Editing a nanobody against a Chloroflexota peptidase A2 domain-containing protein

Target, a peptidase A2 domain-containing protein from a Chloroflexota bacterium: MSSVEFGNGNRHELARLGPTIDAVVTPHHGNQTALRRFPALIDTGASETCIDAELAISLDLPAVDRQLISTPLGQDYILRYLARIELPDLNVGKVGSVPGVHLSEGGQYHRLLIGRDLLQDMVLAYDGPVGIGSLTIRL

Starting nanobody, numbered sequentially along the chain: QVQLQESGGGLVQAGGSLRLSCAASGSIGSDTVLGWYRQAPGKQRELVAVIVEEYIYYADSVKGRFTISRDNAKNTVYLQMDSLRPEDTAVYYCNAVDSNGPIQEYWGQGTQVTVSS

Backbone model:
């Protein structure tokens, strides 16, 4: 049973930053030599895992489609990218097509949103008063 | 465990066509990433085409000439190669990546495609 903890016991920092874990992003087709970890937000509000569009471009990930989305400001188009996304502290991941969203362009810290496509096999514990939590694989 | 077996390679004249097939030994979900790669002598293996769900990618060098498709009933992925050029000469490999649980990657043995001018 794999588990990862997040937060550092600072409740205000956890509330501000959100539940954050490390992710590794590589091209789907490349060898697995990428070593850089990126901050990923655990996002129960996202139906699928998403990648920062600027990160996807910087990694030269293949763009496979345009996707129409609805935002509070109206409709817009995003690209989808082929990516290998791994959560090294849990030894799980996803390979496939993921939406590219504008996280860094919008000033956000995170480079990925971990959506319900990955979370559906996990237990999320969020202890707001203590400022810690965990994500545990439950198959 | 999934085993992949390519077929359909051979010798063909420039401008000709070939259709590669890759049969899988087990059921493959629509979210499995299926792809074709190729490796020419003295060169690194390169991505040719990918299909996952309704999404398709082609390398620029083959776009408009190659078509990837899948037949879920036969657990088979195809690469239709038209307007073949001598630079398409390579060993073509089928690849499948499954991420239900731990990520697992499978490769076929390869099939030779030789395009003569």
């Amino acid at each position: 049973m794999s588990s990862v903890e997040f937060g550092n016991g600072n409740r205000h920092e956890l509330a501000r930053l959100g539940p954050t874990i490390d992710a590794v992003v590589t091209p789907h087709h490349g060898n697995q030599t990428a070593l850089r970890r990126f901050p990923a937000l655990i996002d129960t509000g996202a139906s699928e895992t998403c990648i920062d569009a600027e990160l996807a471009i910087s990694l030269d990930l293949p763009a496979v489609d345009r996707q129409l989305i609805s935002t509070p400001l109206g409709q817009d188009y995003i690209l989808r990218y082929l990516a290998r996304i791994e959560l090294p502290d849990l030894n799980v991941g996803k390979v496939g097509s993921v939406p590219g969203v504008h996280l860094s362009e919008g000033g956000q810290y995170h480079r990925l949103l971990i959506g319900r496509d990955l979370l559906q096999d996990m237990v999320l514990a969020y202890d707001g008063p203590v400022g810690i939590g965990s994500l545990t694989i439950r198959l | 465990q999934v085993q992949l077996q390519e077929s359909g390679g051979g010798l063909v004249q420039a401008g000709g066509s070939l259709r590669l097939s890759c049969a899988a030994s087990g059921s493959i979900g629509s979210d499995t990433v299926l792809g074709w790669y190729r490796q020419a002598p003295g060169k690194q293996r390169e991505l040719v085409a990918v299909i996952v769900e309704e999404y398709i990618y082609y390398a620029d060098s083959v776009k408009g000439r190659f078509t990837i498709s899948r037949d879920n009933a036969k657990n088979t992925v195809y690469l239709q190669m038209d307007s073949l050029r001598p630079e398409d000469t390579a060993v073509y490999y089928c690849n499948a990546v499954d991420s239900n649980g731990p990520i697992q990657e499978y490769w076929g043995q390869g099939t030779q495609v030789t395009v003569s001018s």

All structures and binding effects were computed, not measured.

Trial 1 used the starting binder as the template, with arginine in place of Tyr55, threonine in place of Tyr57, serine in place of Val97 and glycine in place of Ile103. On the target, Tyr55 had touched Asp65, Arg80 and Ser97; Tyr57, Pro62 and Val64; Val97, Val95; and Ile103, Arg84, Glu86, Gly93 and Val95. What followed for predicted binding was severe impairment. No reliable pose emerged, perhaps because so much nonpolar surface disappeared at once.

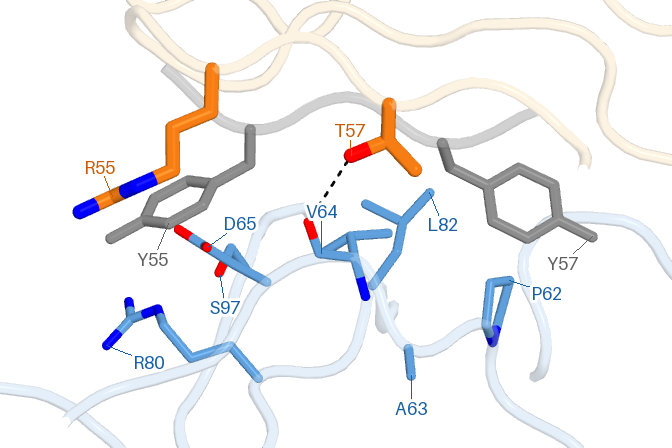
Arginine and threonine in place of Tyr55 and Tyr57 near target Pro62, Val64, Asp65 and Arg80 (old side chains gray, new orange, target blue). Throughout, dashed lines are the polar contacts of just the one model drawn; a bond that most other predictions lack is treated as absent in the text.

Trial 2 gave the binder threonine in place of Val50, phenylalanine in place of Val52, methionine in place of Ser99 and leucine in place of Ile103. Val50 had rested on target Leu82, which Val52 only grazed, and Ser99 had touched target Lys94 and hydrogen-bonded to the Val95 backbone. Following these edits, the complex showed badly impaired predicted binding. Its pose was too uncertain to reveal a cause.

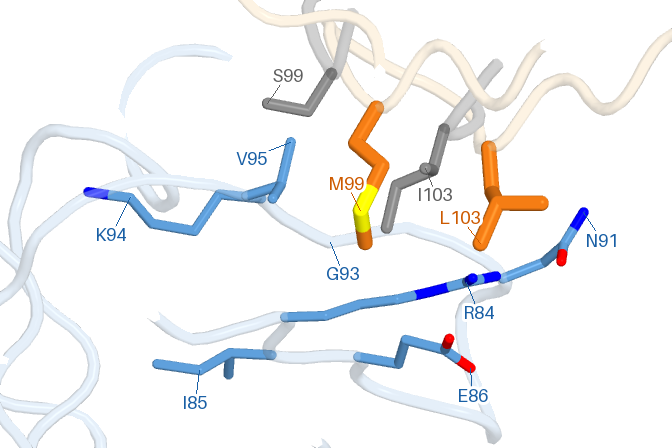
Leucine and methionine in place of Ile103 and Ser99 near target Arg84, Lys94 and Val95.

Trial 3 tried isoleucine in place of binder Val52, aspartate in place of Tyr55, and arginine in place of both Ile56 and Tyr57. Ile56 had just brushed target Val64, which Tyr57 also touched. Were these adopted, the target was expected to be held more weakly. The binder shifted: Ile52 met target Gly96 and Ser97 and Arg57 kept Val64, but Asp55 and Arg56 found no lasting partner. The charged side chains probably replaced the aromatic packing poorly.

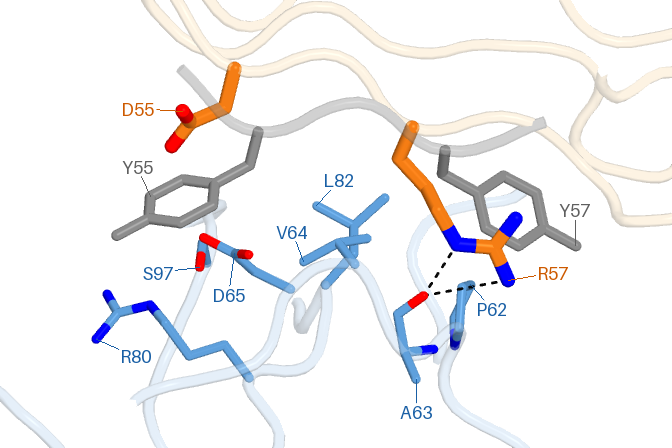
Arginine and aspartate in place of Tyr57 and Tyr55 near target Pro62, Val64 and Asp65.

Trial 4 put phenylalanine in place of binder Tyr57, which lay on target Pro62 and Val64, and isoleucine in place of Ser99, the hydrogen-bond partner of target Val95. Swapping these in left a much weaker predicted binder, with no trustworthy pose. Both edits removed a hydroxyl, but only the serine's had an evident bond to the target, making it the likelier loss.

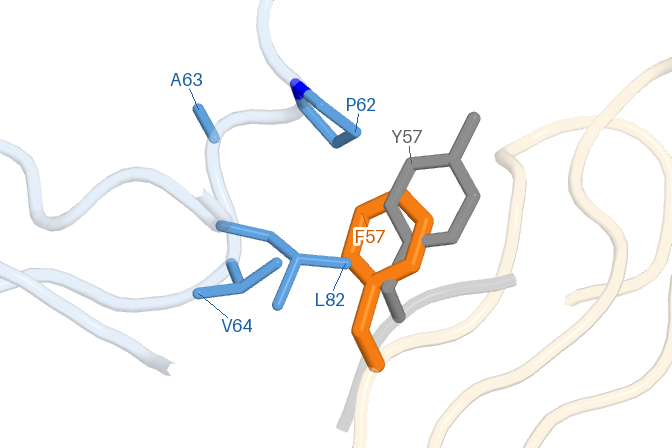
Phenylalanine in place of Tyr57 near target Pro62, Val64 and Leu82.

Trial 5 looked at glutamate in place of binder Tyr55, beside target Asp65 and Arg80, and serine in place of Ile103, which spanned target Arg84, Glu86, Gly93 and Val95. The predicted call was greatly reduced binding. Without a dependable pose, I could only infer that neither polar replacement supplied the packing it displaced.

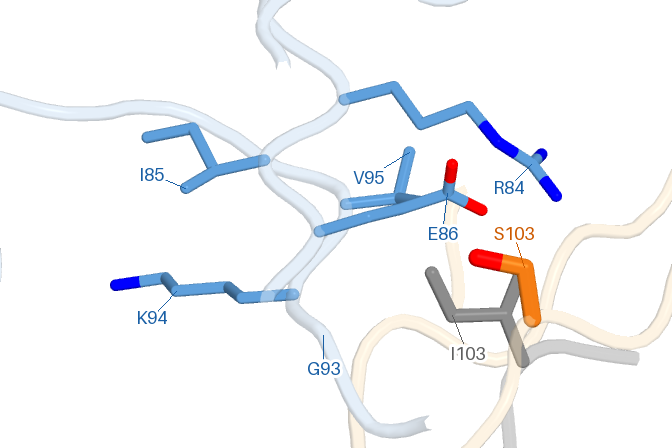
Serine in place of Ile103, laid onto the template's pose, near target Arg84, Glu86 and Val95.

Trial 6 placed threonine in place of binder Val33, which touched target Val95, and tryptophan in place of Ile56, at the edge of target Val64. With these, the modelled binder appeared to bind far less tightly. No pose was convincing. A hydroxyl against nonpolar Val95 or the indole's bulk could have been responsible.

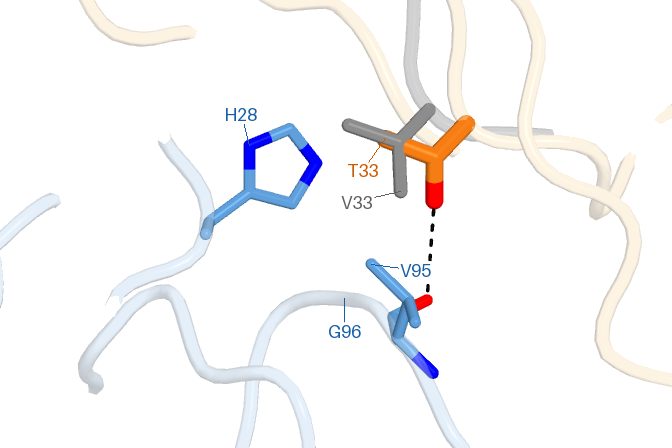
Threonine in place of Val33 near target His28, Val95 and Gly96.

Trial 7 changed the binder with tryptophan in place of Tyr55, which lay across target Asp65, Arg80 and Ser97, and arginine in place of Val97, on target Val95. The predicted consequence was impaired binding. Trp55 kept only Ser97. Arg97 still touched Val95 but sat near target Arg84, where like charges probably repelled. Binder Tyr37 lost its hydrogen bond to target His28, and Ser99 its original bond to Val95, although new backbone bonds formed nearby.

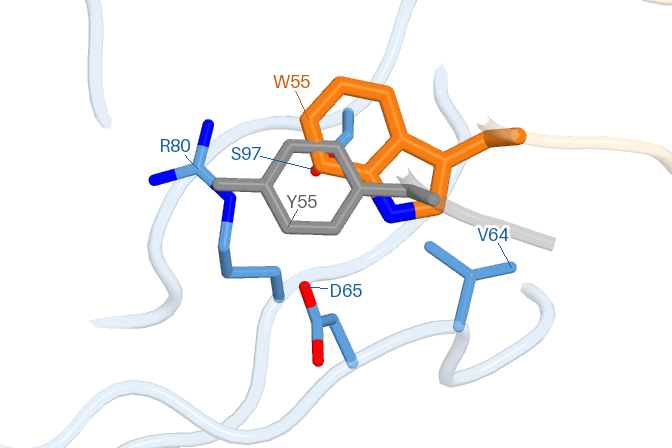
Tryptophan in place of Tyr55 near target Asp65, Arg80 and Ser97.

Trial 8 again used tryptophan in place of binder Tyr55, now with asparagine in place of Ser99, next to target Lys94 and Val95. After these edits, the complex showed poorer predicted binding. Trp55 retained the tyrosine's partners and Asn99 kept a hydrogen bond to the Val95 backbone, so the contacts did not explain the decline.

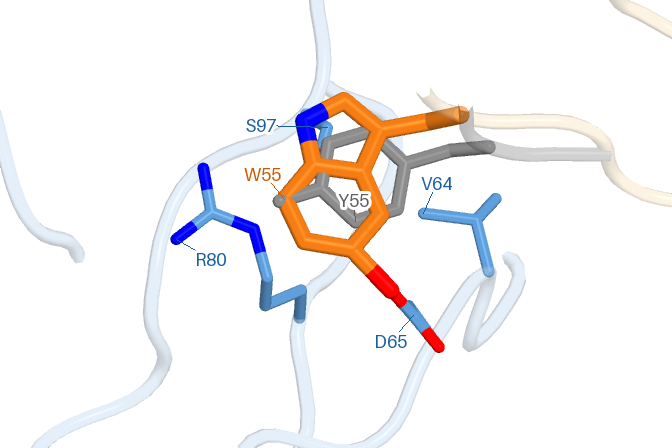
Tryptophan in place of Tyr55 near target Val64, Asp65, Arg80 and Ser97.

Trial 9 gave the binder tryptophan in place of Asp31, glutamine in place of Val33, asparagine in place of Tyr55 and leucine in place of Gly101. Val33 had rested on target Val95, while Asp31 skimmed that residue and Gly101 skimmed target Gly93. Adopting these was predicted to loosen the hold on the target. The pose moved, Gln33 traded Val95 for target Leu82, and Leu101 reached target Val92, while Trp31 and Asn55 made no stable contact. The lost packing probably outweighed the gains.

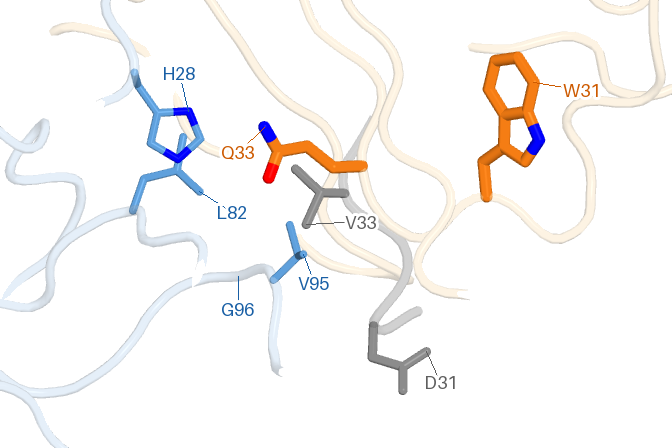
Glutamine and tryptophan in place of Val33 and Asp31 near target Leu82 and Val95.

Trial 10 paired isoleucine in place of binder Val97, on target Val95, with leucine in place of Gly101, which scarcely met target Gly93. The swaps yielded a stronger predicted binder, which became the template. Ile97 kept Val95 and extended to target His28 and His29, while Leu101 lay against target Val92 and Gly93. The added hydrophobic coverage apparently outweighed the loss of binder Ser99's contacts, though neither edit was tested alone.

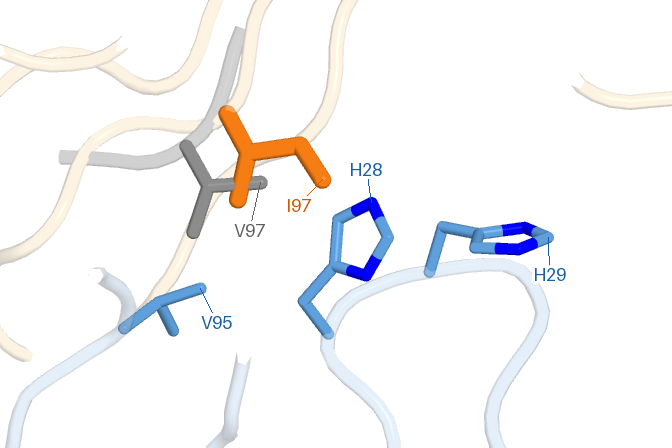
Isoleucine in place of Val97 near target His28, His29 and Val95.

Trial 11 examined aspartate in place of both binder Tyr57, on target Pro62 and Val64, and Leu101, on target Val92 and Gly93. The prediction was sharply reduced binding. Asp57 had no consistent partner and Asp101 kept only Val92. Binder Ser99 regained its hydrogen bond, but carboxylates, which are costly to strip of water, probably suited neither nonpolar patch.

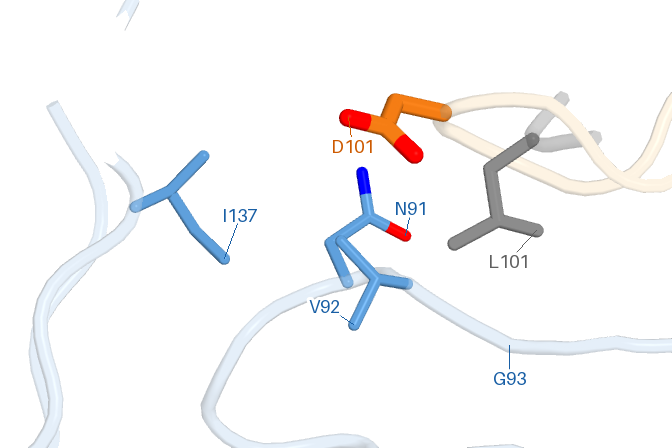
Aspartate in place of Leu101 near target Val92, Gly93 and Ile137.

Trial 12 introduced isoleucine in place of binder Asp98 and arginine in place of Pro102, neither of which had steadily touched the target. With them, the binder appeared in the model to bind more tightly, and it became the template. Ile98 stayed clear of the target and Arg102 only brushed target Asn91. However, binder Leu101 formed a backbone hydrogen bond with target Gly93 and Ser99 recovered its contacts, while Ile97 left the target histidines. The benefit was probably indirect, through a resettling of this loop, CDR3.

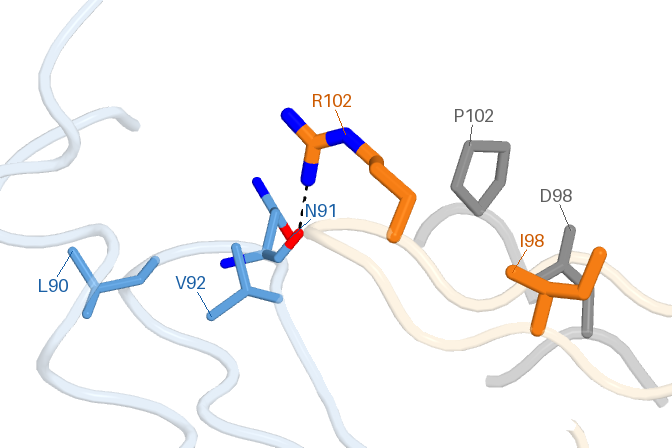
Arginine and isoleucine in place of Pro102 and Asp98 near target Asn91 and Val92.

Trial 13 changed the binder with serine in place of Tyr55, threonine in place of Ile56, leucine in place of Tyr57 and phenylalanine in place of Arg102. On the target, Tyr55 had by then touched Val64, Arg80 and Ser97, and Tyr57 had touched Pro62, Val64 and Leu82; the other two made only glancing contact. What followed was enhanced predicted binding, and all four edits entered the template. Ser55 hydrogen-bonded to target Asp65 and the Val64 backbone, Leu57 kept Pro62, Phe102 settled on target Val92, and Thr56 made no lasting contact. A small hydroxyl may have fitted where longer polar groups had not, though the credit could not be divided.

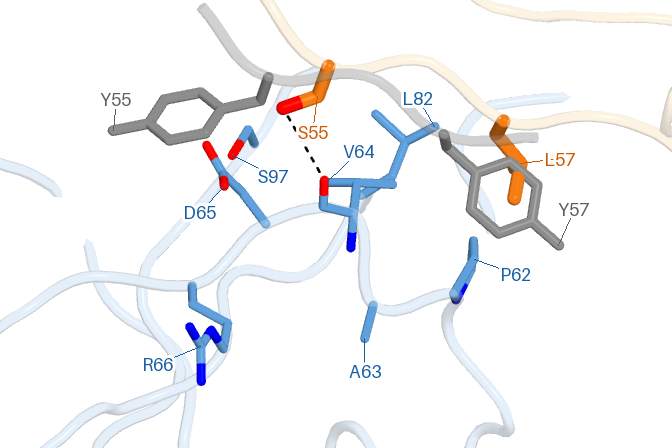
Serine and leucine in place of Tyr55 and Tyr57 near target Pro62, Val64 and Asp65.

Trial 14 tested isoleucine in place of binder Val33, lysine in place of Val50, valine in place of Ile97 and threonine in place of Ile103. Val33, Ile97 and Ile103 had all shared target Val95, and Val50 had grazed target His28 and Leu82. Following the edits, the complex showed much poorer predicted binding. Lys50 hydrogen-bonded to His28 and Val97 kept the same partners, but Ile33 lost Leu82 and Thr103 retained only Val95. The shrunken footprint at binder position 103 was a plausible contributor.

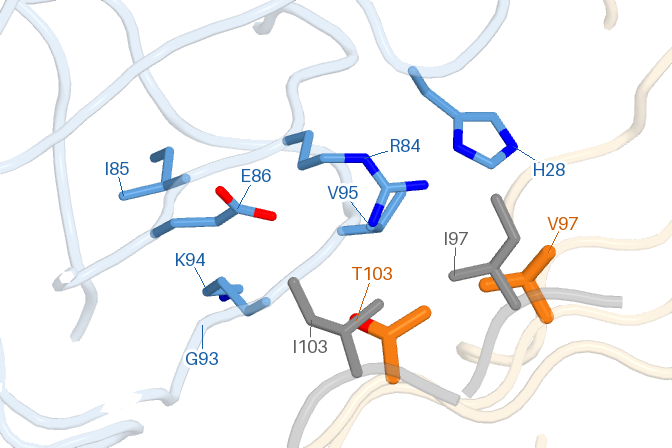
Threonine and valine in place of Ile103 and Ile97 near target His28, Arg84 and Val95.

Trial 15 put glycine in place of binder Leu57, on target Pro62, and valine in place of Ser99, which touched target Lys94 and bonded to the Val95 backbone. With these adopted, the target was expected to be held far more weakly. Gly57 merely skirted target Ala63 and Val64, and Val99 touched Val95 without a hydrogen bond. New packing elsewhere apparently did not repay those losses.

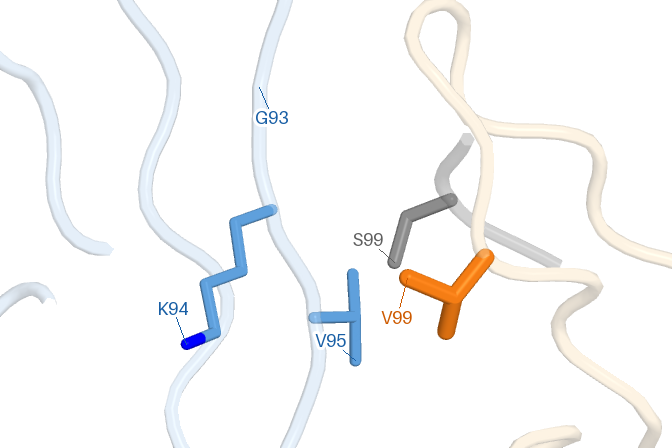
Valine in place of Ser99 near target Gly93, Lys94 and Val95.

Trial 16 tried valine in place of binder Leu101, by then against target Val92, Asp121 and Ile137, and aspartate in place of Ile103, across target Arg84, Glu86, Gly93 and Val95. These swaps left a far weaker predicted binder. Val101 lost Ile137 and the backbone bond to Gly93. Asp103 formed a salt bridge with Arg84 and touched target Lys94 but gave up Val95, suggesting that charge pairing could not replace the lost packing and backbone bond.

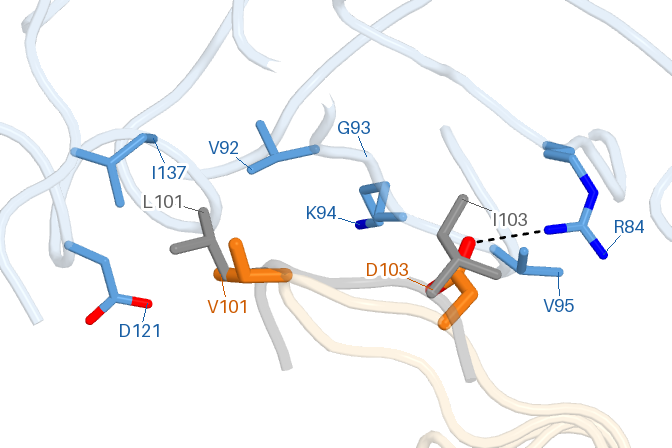
Valine and aspartate in place of Leu101 and Ile103 near target Arg84, Val92, Val95 and Ile137.

The best design came from trial 13 and also carried the edits of trials 10 and 12. It had a confidently modelled interface and far better predicted binding than the start.

Final nanobody: QVQLQESGGGLVQAGGSLRLSCAASGSIGSDTVLGWYRQAPGKQRELVAVIVEESTLYADSVKGRFTISRDNAKNTVYLQMDSLRPEDTAVYYCNAIISNLFIQEYWGQGTQVTVSS

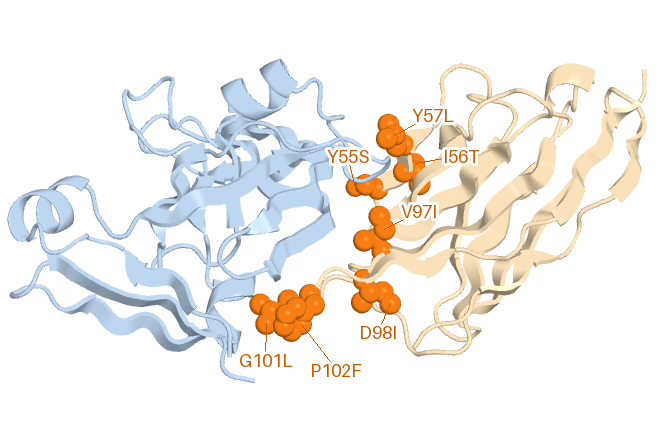
The final complex, with target pale blue, binder pale orange and side chains that differ from the start as orange spheres.

Overall, the predictions favored hydrophobic coverage of the target's Val92 to Val95 stretch. Binder Val33, Ile97 and Ile103 gathered around Val95, Leu101 and Phe102 covered Val92, and hydrogen bonds from Ser99 and the Leu101 backbone secured the target's main chain. On the flanks they favored a small hydroxyl at binder position 55 for target Val64 and Asp65, leucine at 57 for Pro62, and the untouched Tyr37 for His28 and His29.

They disfavored designs with charges at binder positions 55, 57, 97, 101 or 103, and every design that replaced Val33, Val50, Ser99 or Ile103. Since edits always came in groups, these preferences were inferences from combinations.